Client: My target is a PLAT domain-containing protein from Bacillus: MGYYVDFKTGTVKDSGTDATVTLVIQDEQNKPHRFEISDTNGNCFESGSYTSFSLHPANDLGNINTINVSHDNTGTNPGWYLEFVIIRKDGEYWSFPYSGWISQNTSLSISLEKFPLPLSSNTIIKEIPKPKEEGLS

The starting binder is this nanobody: EVQLVESGGGLVQPGGSLRLSCTASGMKYIFFIMGWYRQAPGNQRELAATINFFGRTNYADSVKGRFTISRDKNTVYLQMNSLKPEDTAVYYCHLEEFPRGSGSDEYWGQGTQVTVSS

Co-folded model of the target and the binder:
Amino acid sequence: MGYYVDFKTGTVKDSGTDATVTLVIQDEQNKPHRFEISDTNGNCFESGSYTSFSLHPANDLGNINTINVSHDNTGTNPGWYLEFVIIRKDGEYWSFPYSGWISQNTSLSISLEKFPLPLSSNTIIKEIPKPKEEGLS
Amino acid sequence: EVQLVESGGGLVQPGGSLRLSCTASGMKYIFFIMGWYRQAPGNQRELAATINFFGRTNYADSVKGRFTISRDKNTVYLQMNSLKPEDTAVYYCHLEEFPRGSGSDEYWGQGTQVTVSS
């Protein structure tokens, strides 16, 4: 299945992380789908970054209401300030605002609920660029 | 073409208030961060406040409790209260749009002068 996930890392001091990030998506039947996001080629979660990854779940996930985002707290400055997550498939979007820390001093794992609105009602979007793809296991 | 139209700067006494506005047109994407950066003479441009599509805000420590950023569709407002001489700067509207997988684009307004002096 052709899913993408977008992460926006904040711009406050030390927002970025080199820790290994895990995304869990609850499908429409509340079954979890786990994705470990590793980047051996660069820093996907640097301060201010907006990074997209291809996801290949075995089945259609249906409507997505809840995700979990976590990291393994590795590296020298592992705390991560996450602004929001977007999940996309075939012109559908599920968005998950946060604007908060994922850190040992707060929580290394957070559950996020979908932002409850049709995103198309107030936007002027004519074209959507093809995302950059990165491998996921 | 993305365009940012700014207004609302001026001269004000210490303790006074001003309200800046910025309207974005020609945007290509749904998701964005808009806000205000400021630059005093001889300094680098620094963040003052941002708001994203979802309504979440961030503030520089130097303005927390005094500035309030808000958004109505593609227009953002910066309410600046309890102004101090050190708030004197050119204030620039900033827009960052988030394309899906191609990185992001950023745009800057022309700037509006805010001067706080007695």

Where does it sit?

Consultant: Across the target's strands and adjoining loops. The binder's Phe31, Phe54 and Phe98, one from each CDR loop, cover a patch around target Phe84 and Ser95, while its Glu96 pairs with target Lys8. Numbering is sequential along each chain, not an antibody scheme. All structures and outcomes here are computed, not measured.

Client: What do Y29F and N58D do together?

Consultant: Predicted affinity decreases. In the starting binder, Tyr29 grazes target Ile124, Ile125 and Glu127, and Asn58 hydrogen-bonds to target Tyr81. The variant cannot be placed reliably, and neither substitution can be blamed alone.

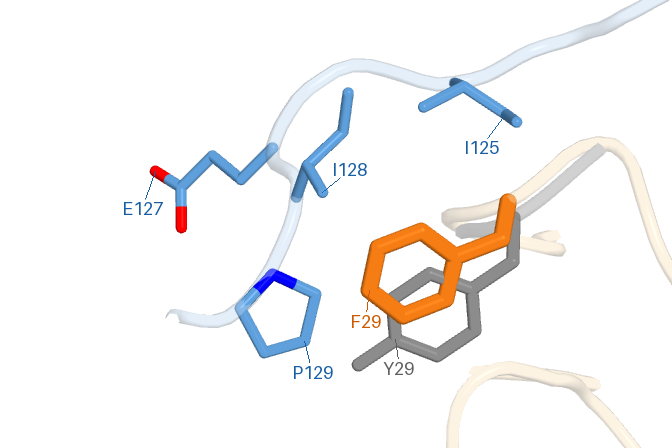
Y29F overlaid on the earlier pose near target Ile125 and Glu127, with the old side chain gray, the new orange and the target blue. In every panel, a dashed line is a polar contact in that particular model; some don't hold up in repeat predictions, and the text doesn't count them.

Client: And F98W, in CDR3?

Consultant: It sharply decreases predicted affinity. Phe98 rests against target Lys8, Tyr50 and Phe84. Tryptophan may be too bulky there, though its pose is too uncertain to tell.

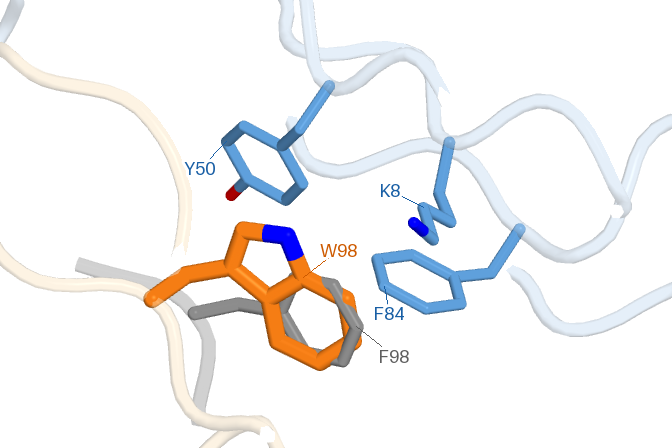
F98W beside target Lys8, Tyr50 and Phe84.

Client: What about M27R, in CDR1?

Consultant: Predicted affinity increases, making this design the incumbent, the best so far and the basis for further substitutions. The binder shifts, but neither residue touches the target consistently, so the gain is unexplained.

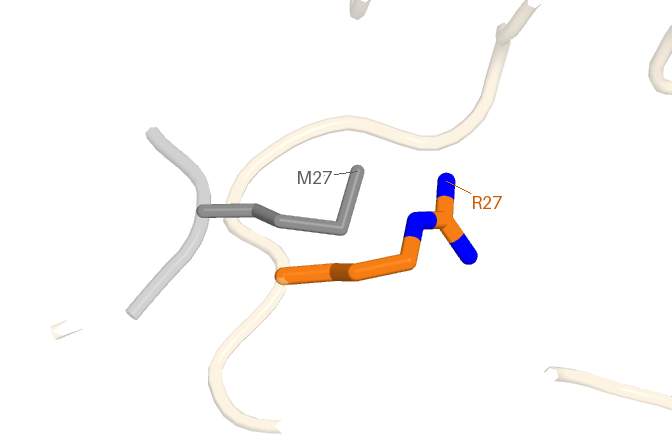
M27R, with no target residue close enough to draw.

Client: How does F54I with N58K fare?

Consultant: There is a large decrease in predicted affinity. In the incumbent's CDR2, Phe54 lies against target Phe84, Ser95, Pro97 and Phe115, while Asn58 now only brushes the target. Losing the ring may matter, but this design changes both and has no dependable pose.

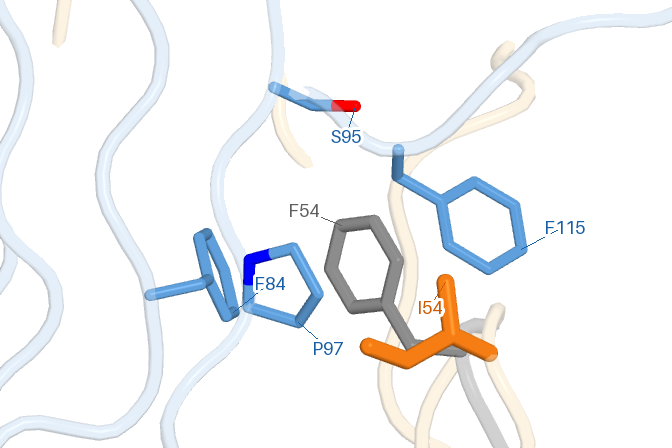
F54I overlaid on the earlier pose, among target Phe84, Ser95, Pro97 and Phe115.

Client: And F54W?

Consultant: Predicted affinity increases, and Trp54 joins the incumbent. It keeps phenylalanine's packing partners and adds a hydrogen bond to target Ser95. A broader ring with an NH donor plausibly suits this greasy patch with its polar serine.

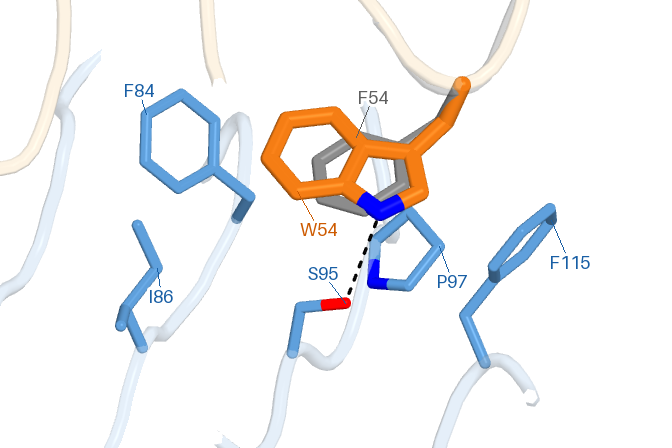
F54W among target Phe84, Ser95, Pro97 and Phe115.

Client: What happens with W54I?

Consultant: Predicted affinity decreases steeply. No reliable pose emerges, but isoleucine presumably cannot replace the ring's broad packing, and its side chain cannot hydrogen-bond to target Ser95.

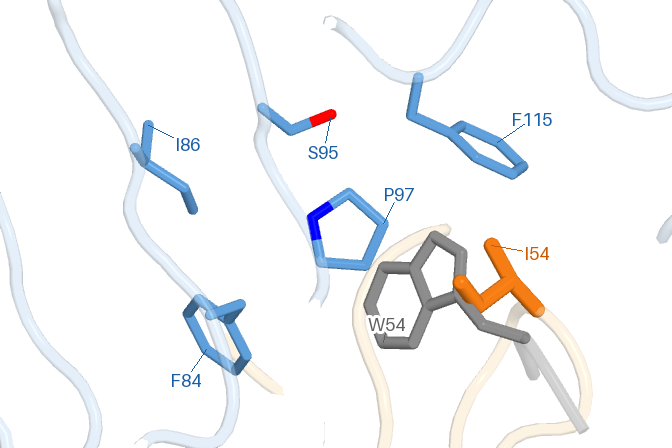
W54I beside target Phe84, Ser95, Pro97 and Phe115.

Client: What about Y29F alone?

Consultant: The decrease in predicted affinity is large. Tyr29 only grazes target Glu127, and phenylalanine makes no lasting contact. The binder moves, and its Ile33 comes off target Lys8 and Phe84, so the cost may be indirect.

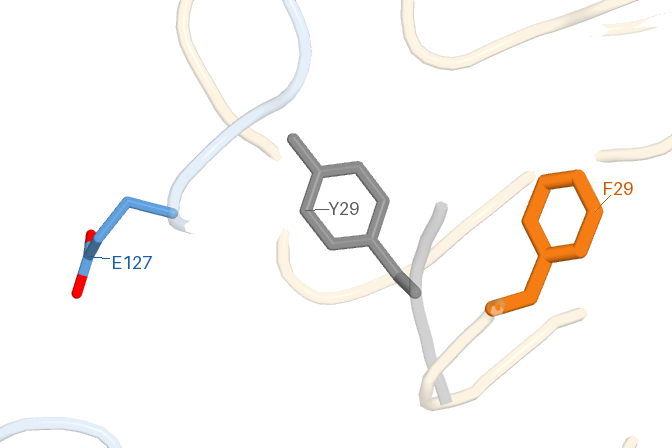
Y29F near target Glu127.

Client: And G55Y, in CDR2?

Consultant: This increases predicted affinity and is kept. Where glycine had no stable contact, Tyr55 hydrogen-bonds to target Glu127 and lies against Ile128, Lys130 and Pro131 in the same loop. As the pose shifts, binder Phe53 reaches target Ile128, and framework Arg71 gains a salt bridge to target Glu127 and a backbone hydrogen bond with target Lys130. Engaging this loop probably explains the gain.

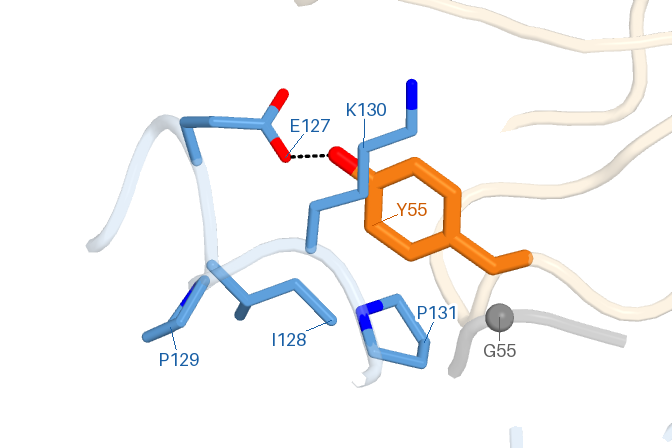
G55Y beside the target stretch from Glu127 to Pro131.

Client: What does R56K do next door?

Consultant: Predicted affinity decreases greatly. Lysine still touches target Ser99 but lacks arginine's hydrogen bond to the backbone of target Tyr98. Binder Trp54 also loses its packing against target Ser95, though contacts form elsewhere. Arginine's reach and bonding geometry seem to matter beyond its charge.

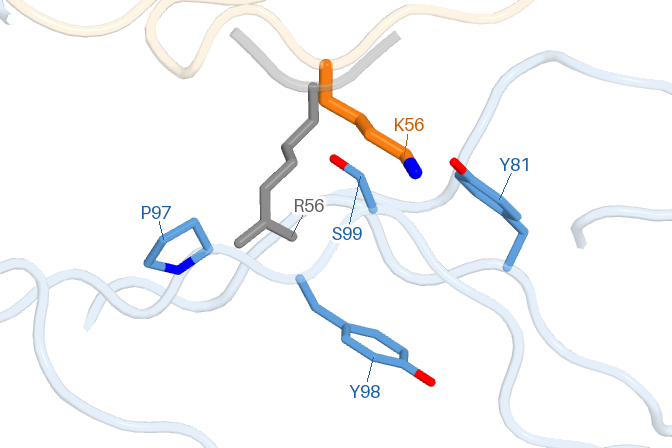
R56K near target Tyr98 and Ser99.

Client: And P99E, in CDR3?

Consultant: Predicted affinity is essentially unchanged, so the incumbent stays. Proline's packing against target Arg88 and Tyr93 gives way to a glancing contact with target Tyr50. Gains and losses elsewhere may balance: binder Asn52 gains a hydrogen bond, for instance, while binder Asn58 loses one.

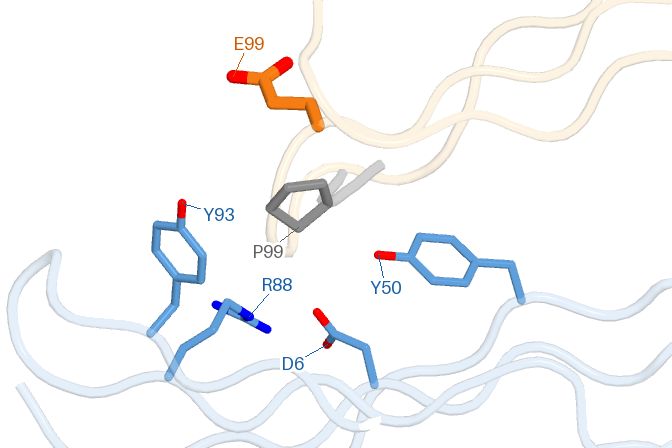
P99E near target Tyr50, Arg88 and Tyr93.

Client: How about Y55K with E96Q?

Consultant: Together they decrease predicted affinity sharply. The pose shifts, and binder positions 53, 55 and 71 lose their hold on the target loop around Ile128. Neutral Gln96 also cannot keep the salt bridge to target Lys8. Either loss could be responsible.

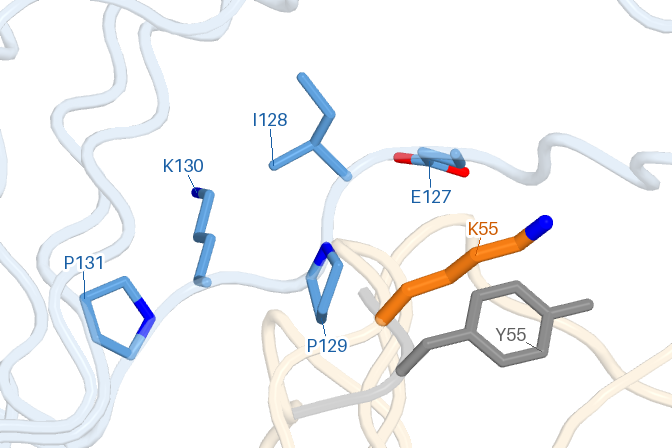
Y55K beside the target stretch from Glu127 to Pro131.

Client: And P99F?

Consultant: Predicted affinity shows a large decrease. Phenylalanine gives up proline's contacts with target Arg88 and Tyr93 and finds no steady partner. Since glutamate is tolerated here, the trouble may be the ring's bulk and the accompanying shift in pose.

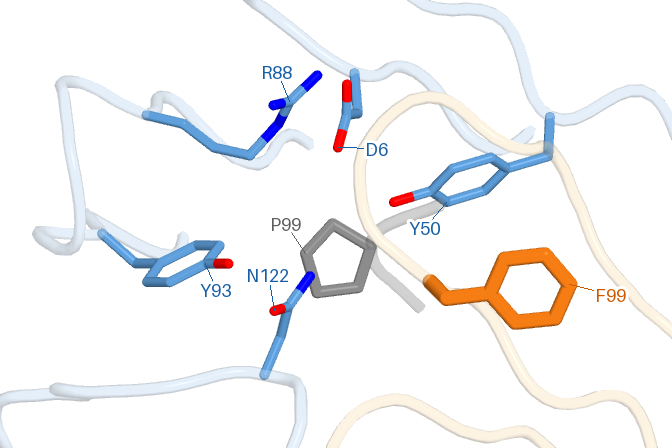
P99F near target Tyr50, Arg88 and Tyr93.

Client: What of E96L with R100K?

Consultant: Predicted affinity decreases heavily. Binder Arg100 sits against target Tyr50, near the like charge of target Lys8; Lys100 instead takes over target Arg88 and Tyr93 from binder Pro99. Leu96 forfeits the salt bridge to Lys8, a plausible cause that this pair does not isolate.

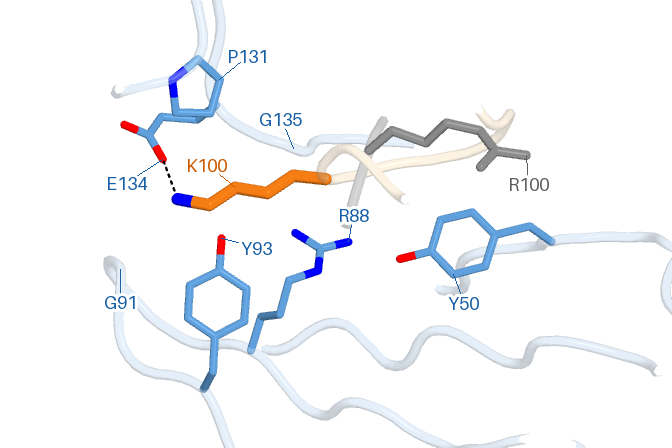
R100K near target Tyr50, Arg88 and Tyr93.

Client: And F98L?

Consultant: It brings a steep decrease in predicted affinity. Leucine still meets target Lys8, Tyr50 and Phe84, but binder Phe31 and Ile33 lose some packing. Taken with F98W, this suggests that phenylalanine's size and flat shape fit the spot and support nearby contacts.

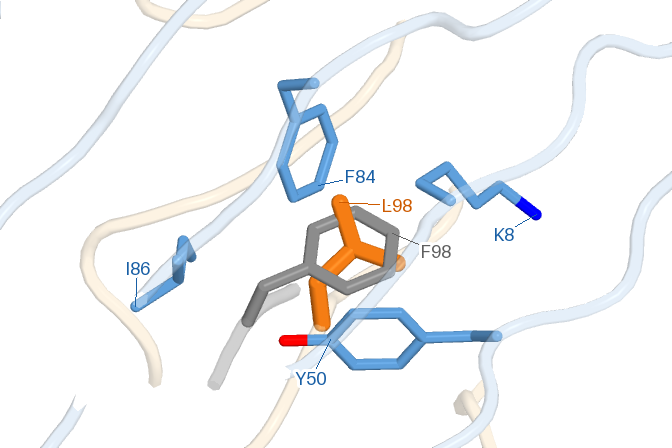
F98L among target Lys8, Tyr50, Phe84 and Ile86.

Client: What about N52P with E96G?

Consultant: Predicted affinity decreases by a wide margin. The incumbent's Asn52 brushes target Glu83 and Ser99, and its Glu96 pairs with target Lys8. Glycine removes that charge and proline might distort CDR2, but with no trustworthy pose both explanations are tentative.

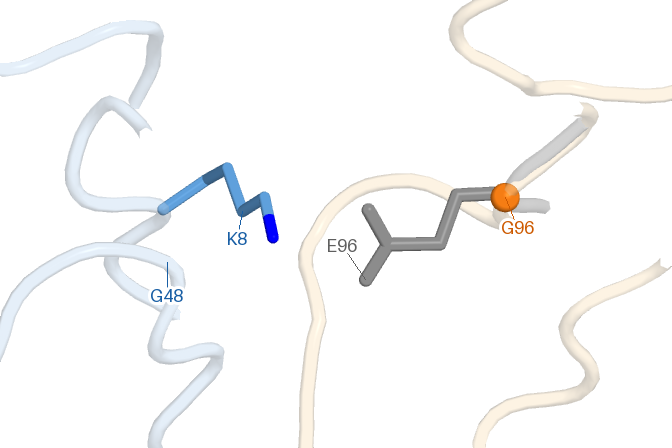
E96G overlaid on the earlier pose, near target Lys8 and Gly48.

Client: And Y29R with N58T?

Consultant: Predicted affinity increases, and both enter the incumbent. Position 29 has no lasting contact before or after, and Thr58 keeps asparagine's hydrogen bonds to target Tyr81 and Glu83. New packing appears elsewhere: binder Ile33, Tyr37 and Leu47 meet target Glu83, Thr11 and Val12, respectively. The binder may sit more snugly, though neither substitution can take sole credit.

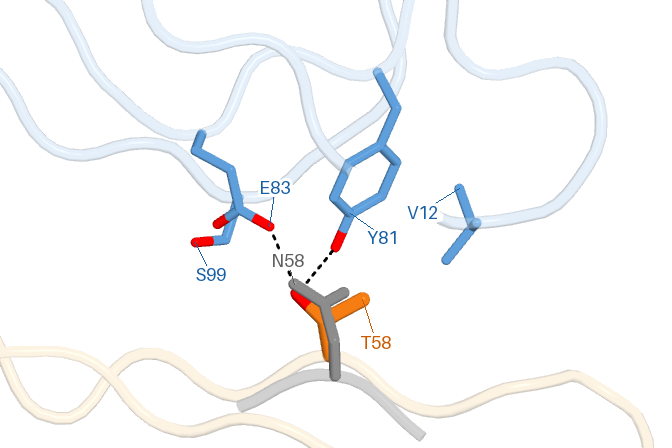
N58T near target Val12, Tyr81, Glu83 and Ser99.

Client: What does W54I do in this incumbent?

Consultant: It greatly decreases predicted affinity. Isoleucine only skims target Pro97 and Phe115, losing target Phe84 and Ser95 along with the hydrogen bond. New CDR1 contacts apparently cannot compensate.

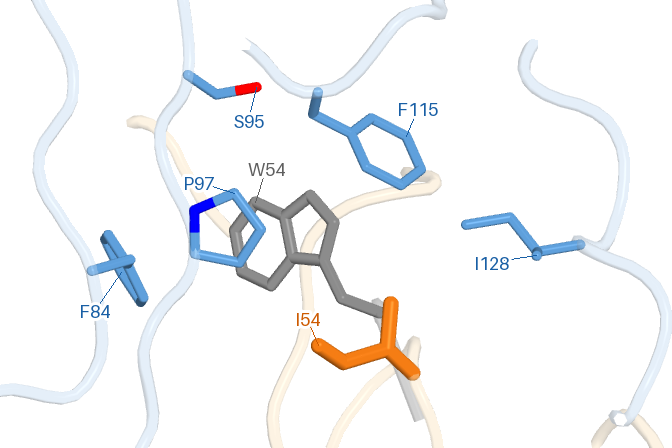
W54I near target Phe84, Ser95, Pro97 and Phe115.

Client: And R27W?

Consultant: Predicted affinity decreases, so Arg27 stays. Neither side chain holds on to the target, and the contacts offer no explanation.

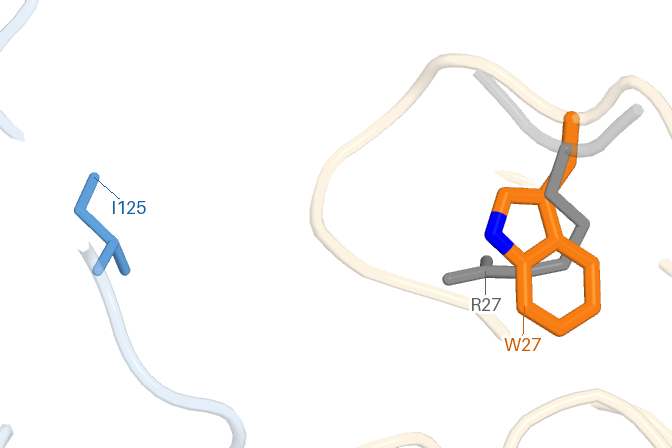
R27W near target Ile125.

Client: Which design is best overall?

Consultant: The one carrying M27R, Y29R, F54W, G55Y and N58T, with a confidently modelled interface and predicted affinity far above the start: EVQLVESGGGLVQPGGSLRLSCTASGRKRIFFIMGWYRQAPGNQRELAATINFWYRTTYADSVKGRFTISRDKNTVYLQMNSLKPEDTAVYYCHLEEFPRGSGSDEYWGQGTQVTVSS

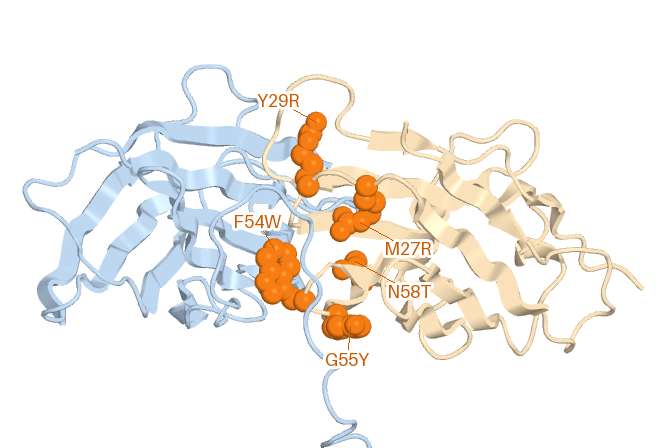
The final complex, with the target pale blue, the binder pale orange and the substituted side chains as orange spheres.

Client: What does this target want from a binder?

Consultant: The predictions favor an aromatic core around target Phe84: tryptophan at binder position 54, which also bonds to target Ser95, and phenylalanine at 98, with the binder's Phe31 and Ile33 packing alongside. Tyrosine at 55 extends the interface to the target loop from Glu127 to Pro131, joined by binder Phe53 and Arg71.

Around that core, they favor arginine at 56 to reach the target backbone and a small hydrogen-bonding residue at 58 for target Tyr81 and Glu83. Glutamate at 96, opposite target Lys8, looks worth keeping, although the evidence at both 58 and 96 comes from paired substitutions. The arginines at 27 and 29 belong to the best design without steadily touching the target.

The predictions argue against isoleucine at 54, leucine or tryptophan at 98, phenylalanine at 99 and tryptophan at 27. Even conservative substitutions call for care, since R56K and Y29F each cost much predicted affinity.